The target was a bacterial DUF1653 domain-containing protein, or possibly a single domain of it. Its binding site lay mostly on strands, with contributions from loops and a helix, and mixed hydrophobic side chains with charged and polar groups.

Target sequence: MKVKKGIYKHFKGHTYKVIGIGRHSESLEEFVVYINTEDENDIWLRPEKMFLENVTKDGETFPRFQFIKED

The starting binder was an antibody Fv with these sequences: VH: QVQLQQSGAELVRPGTSVKISCKASGYTFKGYFMGWVKQRPGHGLEWIGDILPSKGITNYNEKFKGKATLTADTSSSTAYMQLSSLTSEDSAVYFCATLLGPSAYWGQGTTLTVSS VL: DIQMTQSSSSFSVSLGDRTTITCKASEDIRNLLAWFQQKPGNAPRLLISGASNLRTGVPSRFSGSGSGKDYTLSITSLQTEDVATYYCQQYYIVLVTFGGGTKLEIK

Co-folded model of the target and the binder:
Amino acid sequence: MKVKKGIYKHFKGHTYKVIGIGRHSESLEEFVVYINTEDENDIWLRPEKMFLENVTKDGETFPRFQFIKED
Amino acid sequence: QVQLQQSGAELVRPGTSVKISCKASGYTFKGYFMGWVKQRPGHGLEWIGDILPSKGITNYNEKFKGKATLTADTSSSTAYMQLSSLTSEDSAVYFCATLLGPSAYWGQGTTLTVSS
Amino acid sequence: DIQMTQSSSSFSVSLGDRTTITCKASEDIRNLLAWFQQKPGNAPRLLISGASNLRTGVPSRFSGSGSGKDYTLSITSLQTEDVATYYCQQYYIVLVTFGGGTKLEIK
């Protein structure tokens, strides 16, 4: 719900496409499903809370994933 | 250390186009967004748009769609902004700025004067 | 787009005073809010990121607070070198936006 489908920038500079929410078949925990835009086989899962969290490094705070645009 | 060096001041006539450059050093240019900002007296800072050099992904403030075109050359670590169909409203100081997080690093500014 | 509003365009303040500058976002920006200082003829200077994280080299009389949509920059013991225009910026999304600026003047 909070995470829009579309293209995101990861704080390390890579871009990812969020394609939806996946559910763990046993625990039912929900994960943001996202794909490296440079490698469609590089598929990632992350809990929504962790996807949305901020990173603080060297006194600067920035988003782990920053929304760019809808696909 | 991160440095952004912009091209020099421009004096141009209405109806023409101009291309401002921003050469970056001290970080991985192609992996991070570069933004552009317009500043006129009394108008504060206006974000024009940004570009991800490695992918050519651009985002424009709606106000500047059709006015500004953002490009980048990863081989020279240089971002460009072209402004078209210039009018006196385009006279301003223009900055490039990093998006390694907040806009932590800024170019020195390029003054554009559009004069008939 | 996310709009950023600074309700005061200018303040006249005395040296040594405390002042606050406010910034309101049109939506929750999850503390991804920066404050900038700009003096005439110069590029903006980053003071604070993440709403409250003071950048190295910025005097400790500057501080930031807030969350959600509402953010504040505080300057205690105002100095002559603090005369400037202050801008907030959201960087919650890649298309960043700025507040309209707040100019501090002496007296």

Binder residues are marked HC (heavy chain) or LC (light chain) and numbered sequentially along each chain, not by an antibody convention. Unmarked residues belong to the target. Every structure and binding outcome here was computed, and none was measured.

In the starting model, the light chain covered the stretch from L52 to I68. LC R30 reached L52 and N54, LC L32 lay against N54, F62 and P63, and LC S49, LC N53 and LC R55 made polar contacts along G59 to T61. LC Y91, LC I93 and LC V94 continued along T61 to I68. Alongside them, HC F33 rested on K9 and I68, and HC K55 formed a salt bridge with E38. This design served as the current lead until a mutant surpassed it.

With HC L52Y engineered into CDR-H2, the binder was predicted to be a looser partner. The leucine had only grazed T15, whereas the tyrosine lay against K12 and G13 and hydrogen-bonded to the K12 backbone. Across the interface, however, LC I93 lost its packing on F67. Accommodating the larger ring may have cost more than its new contacts returned, and the substitution was dropped.

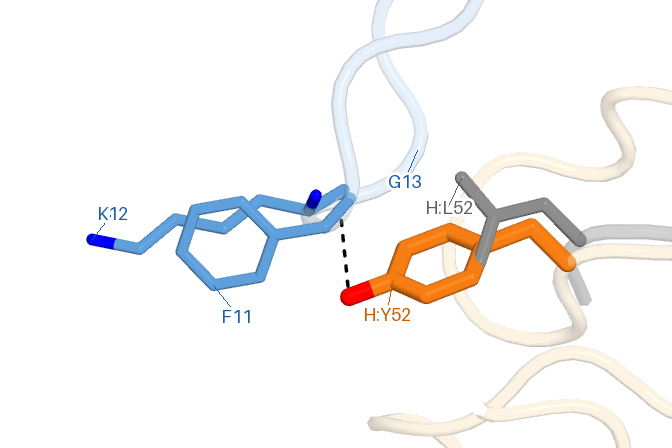
HC L52Y near F11, K12 and G13, with the old binder laid onto the new pose, the old side chain in gray, the new one in orange and target residues in blue. Throughout, dashed lines are the polar contacts of just the one model drawn; some don't hold up in repeat predictions, and the text doesn't count them.

The mutant combining HC T58E and LC Y92L was expected to engage the target more strongly. Position HC 58, in CDR-H2, made no steady contact before or after, and LC 92, in CDR-L3, merely brushed Q66 and F67 either way. Nearby, HC I57 settled onto I68 and LC R30 gained a hydrogen bond to the L52 backbone, although LC I93 lost its bond to Q66. The benefit was probably indirect and could not be assigned to either substitution. Both were carried forward in the current lead.

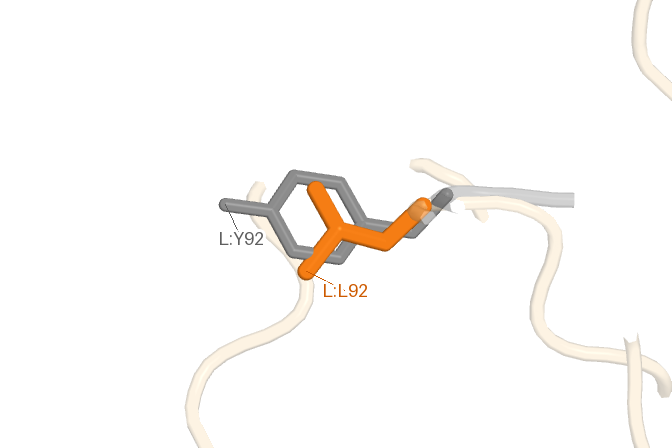
LC Y92L, with no target residue close enough to be drawn.

With HC G31I and HC G101R, predicted recognition was about equal to that of the current lead. Both glycines had been at the margin of contact. The isoleucine in CDR-H1 now rested on G13, while the arginine in CDR-H3 formed salt bridges with D58 and E60 and lay against E60 and F62. Exposed ion pairs often barely repay the cost of shedding water and immobilizing a long side chain, which may explain the lack of gain. Neither substitution was kept.

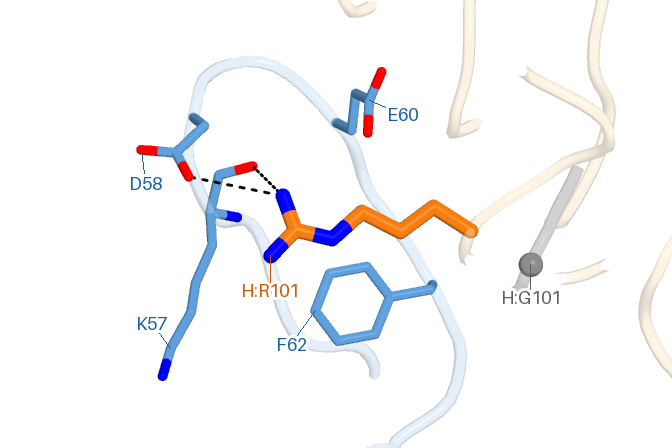
HC G101R beside K57, D58, E60 and F62.

Introducing LC R30K and LC L32Y into CDR-L1 sharply lowered predicted affinity. The lysine kept the positive charge but none of the arginine's contacts with L52 and N54. The tyrosine covered N54, F62 and P63 as the leucine had, yet the pose shifted, and LC S49, LC N53 and LC Y91 each lost a contact with T61. Added bulk or the loss of the arginine could have displaced the light chain, and the pair was rejected.

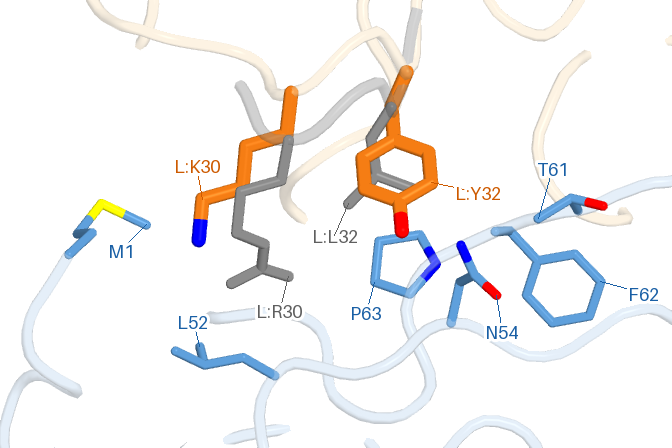
LC L32Y and LC R30K with L52, N54, T61, F62 and P63.

Carrying LC G50T and LC Y91Q, the binder was modelled as a far looser partner. The threonine in CDR-L2 pressed on T61, which the glycine had scarcely reached. The glutamine retained its main-chain bond to Q66 but gave up the tyrosine's packing on T61 and P63 and its bond to the T61 backbone. The pose moved, breaking the HC K55 salt bridge with E38 and both heavy-chain contacts with I68. Crowding at one position and a missing ring at the other were both plausible causes, and neither change was retained.

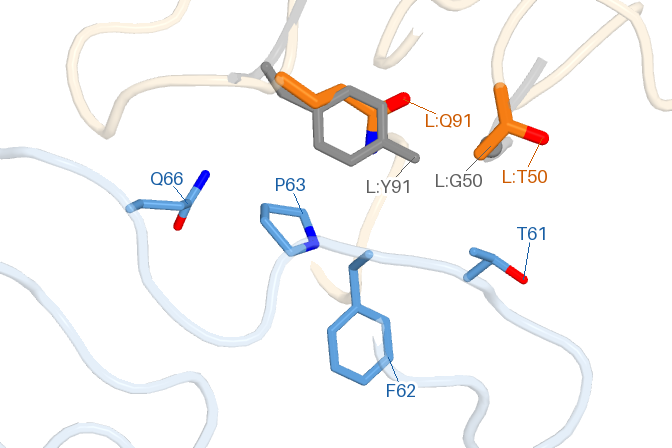
LC Y91Q and LC G50T beside T61, F62, P63 and Q66.

In the LC N53D and LC V94I mutant, predicted engagement faded markedly. The aspartate still hydrogen-bonded to T61, and the isoleucine preserved the valine's packing on Q66 and I68 and its backbone pairing with F67. Only the contact between HC I57 and I68 disappeared, so the contacts explained little of the decline. A new negative charge near E60 may have been unfavorable. The current lead stood.

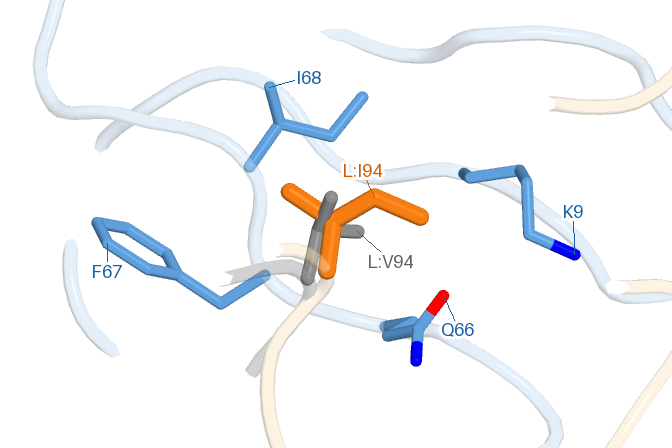
LC V94I with K9, Q66, F67 and I68.

With LC S49G and LC Y91H, computed recognition was much poorer than in the current lead. Removing the framework serine's hydroxyl eliminated its bond to the T61 backbone. The histidine, like the earlier glutamine, held Q66 through its main chain but lost the tyrosine's contacts with T61 and P63. A smaller, more polar ring seemed a poor match for this surface, though its effect was not isolated. The mutant was set aside.

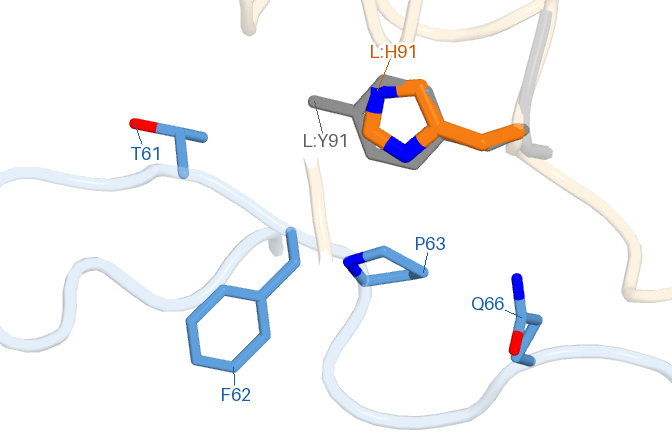
LC Y91H beside T61, F62, P63 and Q66.

The combination of HC Y32F and LC R55N lowered the expected affinity. The CDR-H1 tyrosine had only skimmed K9, and the phenylalanine made no steady contact. In CDR-L2, the short, neutral asparagine could not reproduce the arginine's salt bridge with E60, and HC I57 also left I68. The lost ion pair was the most apparent explanation, and neither substitution went forward.

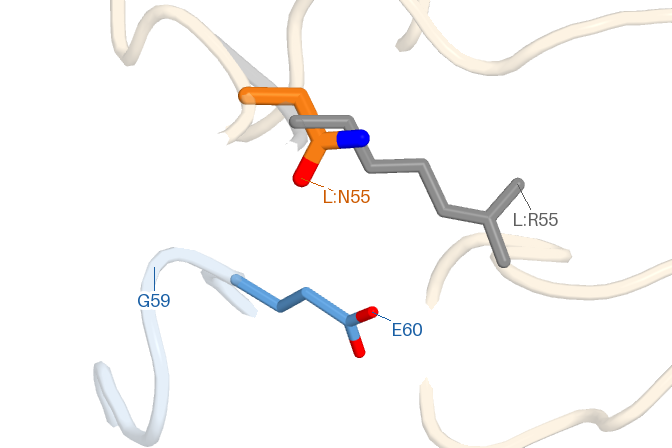
LC R55N near G59 and E60.

When LC R30D and LC Y91R were introduced, the target was predicted to find a much weaker partner. No reliable pose emerged, so new contacts could not be assigned. The original residues had held L52 and N54 at one position and T61, P63 and Q66 at the other. Reversing one charge while placing another on a largely nonpolar patch may have undermined both anchors. The pair was discarded.

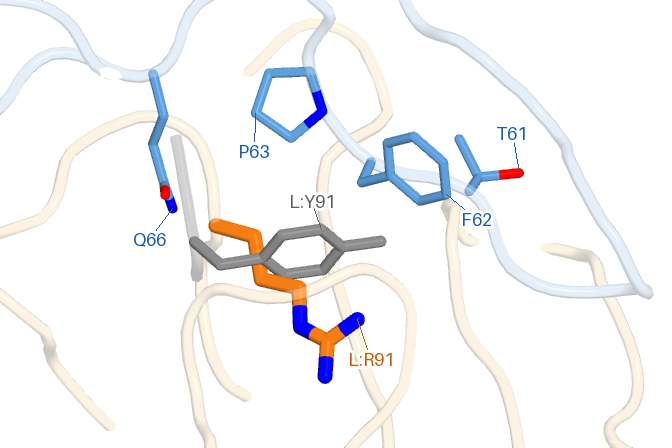
LC Y91R laid onto the earlier design's pose, near T61, F62, P63 and Q66.

Predicted engagement fell steeply in the mutant bearing LC S49L and LC N53Y. Here too, the complex could not be modelled with confidence. Serine and asparagine had each hydrogen-bonded to T61, and their bulkier replacements may have fitted poorly against this polar edge. The current lead was unchanged.

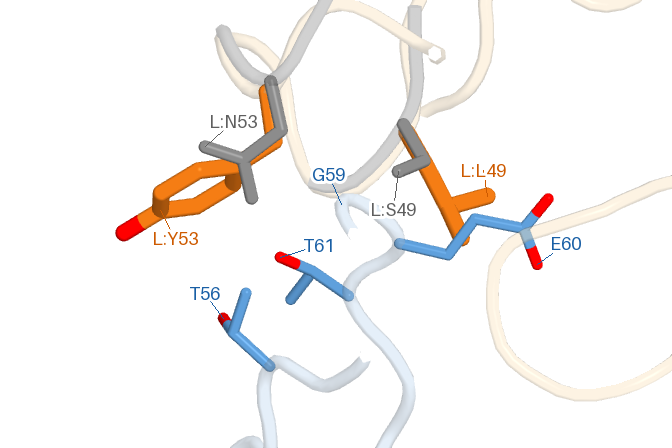
LC N53Y and LC S49L laid onto the earlier design's pose, near T56, G59, E60 and T61.

With LC I93L alone, predicted recognition was far poorer than in the current lead. Leucine lay against F67 just as isoleucine had, and the only loss was the bond from LC S49 to the T61 backbone. Moving the side-chain branch can alter a loop's preferred shape, but the contacts did not account for so large an effect. Isoleucine was retained.

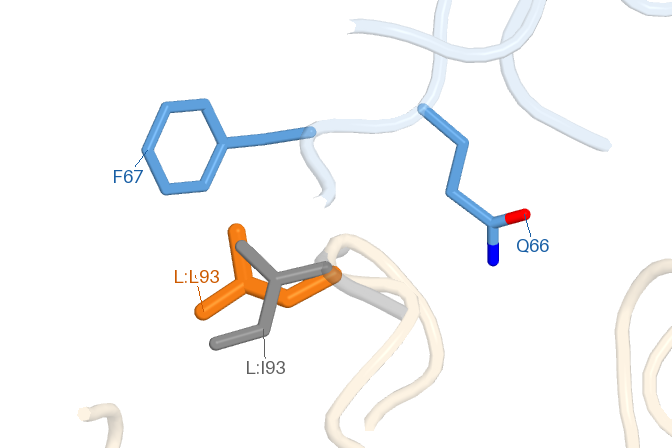
LC I93L beside Q66 and F67.

Pairing LC R30K with LC N53Y greatly reduced computed affinity. This time the lysine preserved the hydrogen bonds to L52 and N54, though not the packing on L52. The tyrosine rested on G59 in place of the asparagine's bond to T61, while LC S49 released T61 and HC I57 released I68. Each substitution had now appeared in two unfavorable pairs without being tested alone, and neither was adopted.

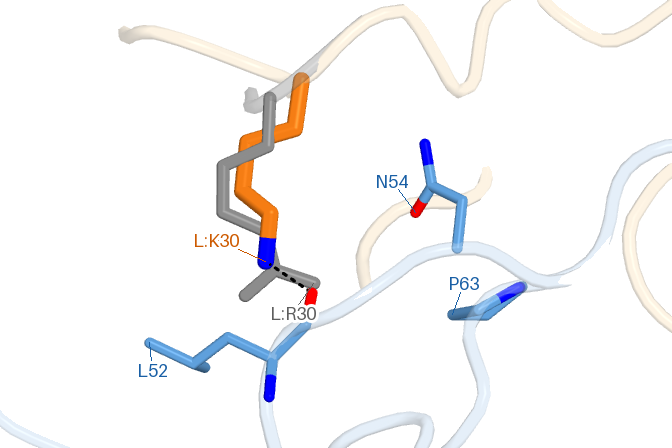
LC R30K with L52, N54 and P63.

With HC Y32D and HC L100S built in, the binder was predicted to be a tighter partner. The aspartate, like the tyrosine, made only glancing contact with K9. The serine in CDR-H3 gave up the leucine's packing on F62 and barely reached K9 or F62. A negative charge near K9 might have helped, as might a less crowded loop, but the contacts showed no clear gain. This mutant became the current lead.

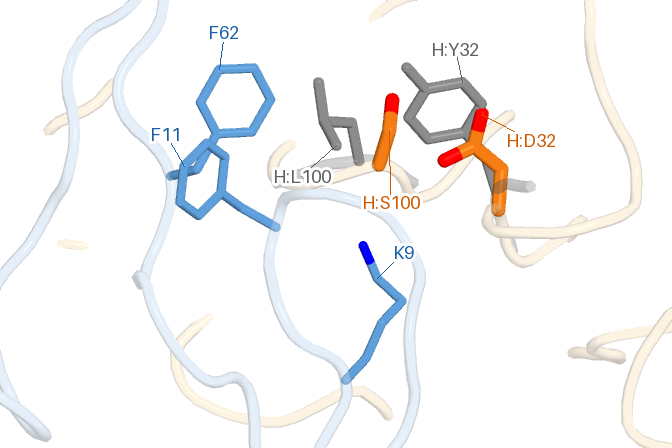
HC L100S and HC Y32D near K9, F11 and F62.

In the LC G50K mutant, engagement was expected to weaken severely. The lysine lay against T61, which glycine had hardly touched, while LC R30 lost contacts with L52 and N54 and LC L32 lifted off N54. Together with the earlier threonine, this suggested that a side chain here wedged against T61 and disturbed the fit elsewhere. Glycine stayed.

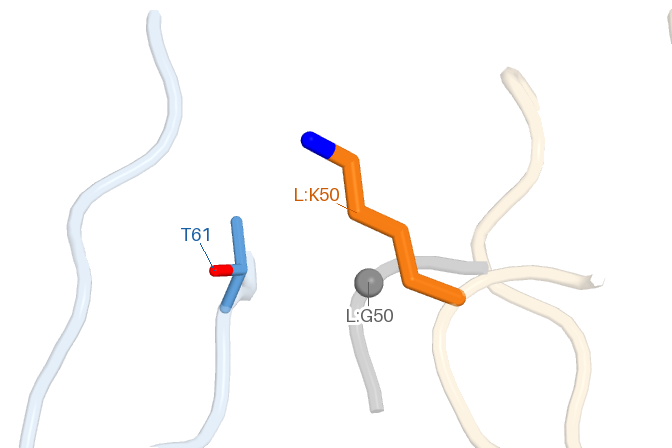
LC G50K beside T61.

With HC A104F, predicted recognition improved over the current lead. The alanine had grazed E60, and the phenylalanine made no steady target contact at all. Its CDR-H3 neighbors did, however: HC S100 gained a main-chain bond to Q66, and HC P102 settled against E60 and F62. The ring probably acted by repositioning the loop, outweighing the loss of the LC S49 bond to T61. The substitution joined the current lead.

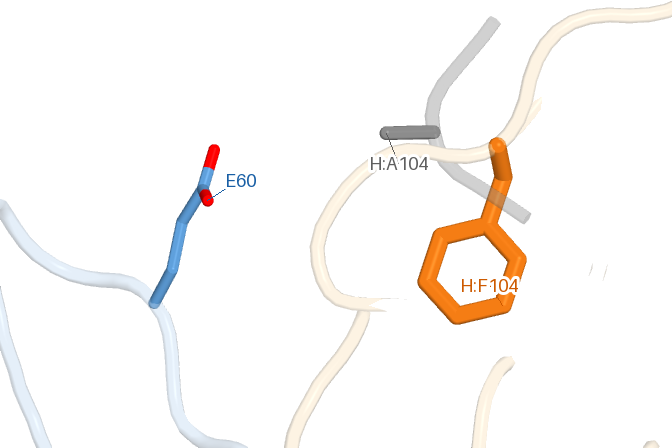
HC A104F near E60.

Together, LC Y91F and LC I93L left modelled affinity essentially unchanged. Phenylalanine lost the hydroxyl's bond to the T61 backbone but kept the packing on F62 and P63 and the main-chain bond to Q66, suggesting that the ring mattered more than the hydroxyl. Leucine again lay on F67, so its earlier penalty appeared to depend on the surrounding sequence. The pair was not adopted.

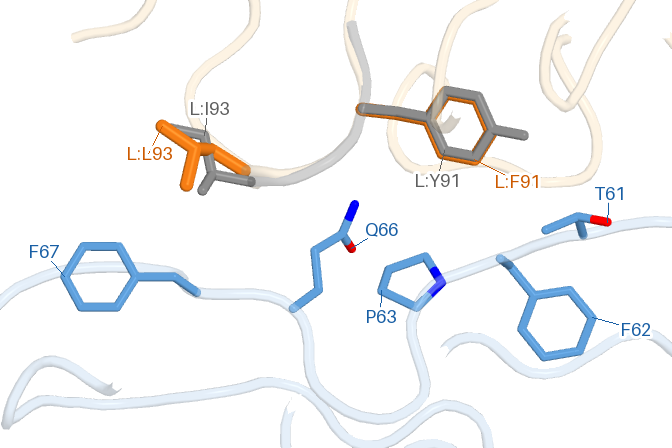
LC Y91F and LC I93L with T61, F62, P63, Q66 and F67.

Given HC S103H and LC N53R, the binder was predicted to hold the target about as well as before. The histidine lost the serine's marginal contact with E60. The arginine kept the asparagine's bond to the G59 backbone and added packing there, but the bond to T61 vanished, as did the packing of LC Y91 on P63. Gains and losses may have balanced, and the current lead was retained.

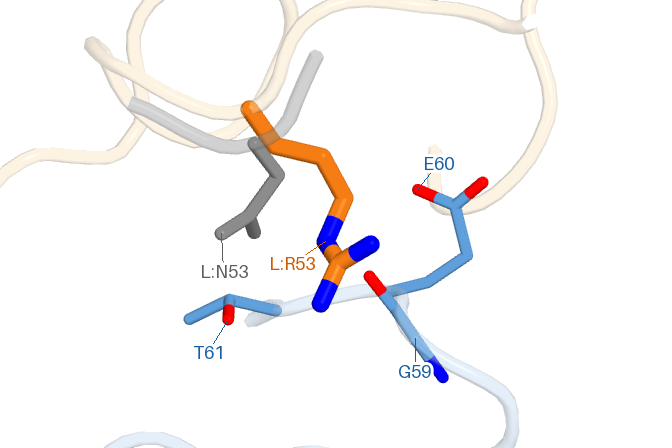
LC N53R beside G59, E60 and T61.

The best design therefore carried HC Y32D, HC T58E, HC L100S, HC A104F and LC Y92L. It was predicted to bind far better than the starting antibody, and in its confidently modelled interface HC D32 formed a salt bridge with K9.

Final sequences: VH: QVQLQQSGAELVRPGTSVKISCKASGYTFKGDFMGWVKQRPGHGLEWIGDILPSKGIENYNEKFKGKATLTADTSSSTAYMQLSSLTSEDSAVYFCATLSGPSFYWGQGTTLTVSS VL: DIQMTQSSSSFSVSLGDRTTITCKASEDIRNLLAWFQQKPGNAPRLLISGASNLRTGVPSRFSGSGSGKDYTLSITSLQTEDVATYYCQQYLIVLVTFGGGTKLEIK

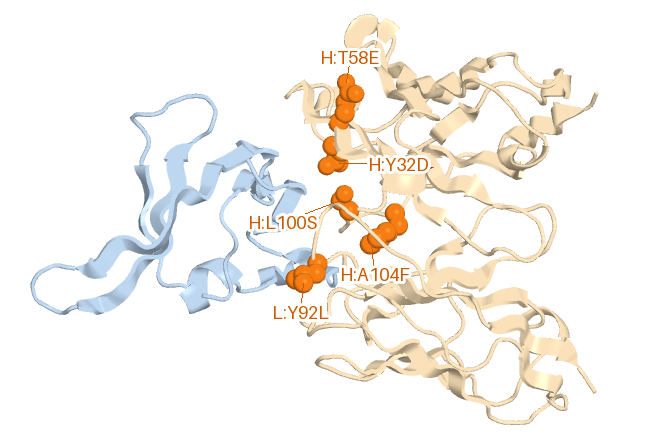
The whole final complex, with the target in pale blue, the binder in pale orange and side chains that differ from the start as orange spheres.

Overall, the predictions favored preserving the light chain's contacts. They pointed to a large aromatic ring at LC 91 over F62 and P63, leucine at LC 32 beside it, arginine at LC 30 for L52 and N54, and arginine at LC 55 for E60, although this evidence came from paired substitutions. Glycine was preferred at LC 50, and serine was the safest choice at LC 49. Position LC 53 accommodated asparagine or arginine, both able to hydrogen-bond to the G59 backbone. LC I93 and LC V94 supplied aliphatic packing along Q66 to I68, with LC V94 also pairing with the F67 backbone.

On the heavy chain, the favored arrangement placed hydrophobic HC F33 and HC I57 on I68, an acid at HC 32 near K9, and lysine at HC 55 opposite E38. A CDR-H3 with small HC S100 and bulky HC F104 brought HC P102 against E60 and F62. The predictions argued against added bulk near T61, polar or charged replacements at LC 91, tyrosine at HC 52, and mutants with aspartate at LC 30 or LC 53. They rewarded changes at the fringe of the interface that left these anchors in place, whereas extra direct contacts did not by themselves improve predicted binding.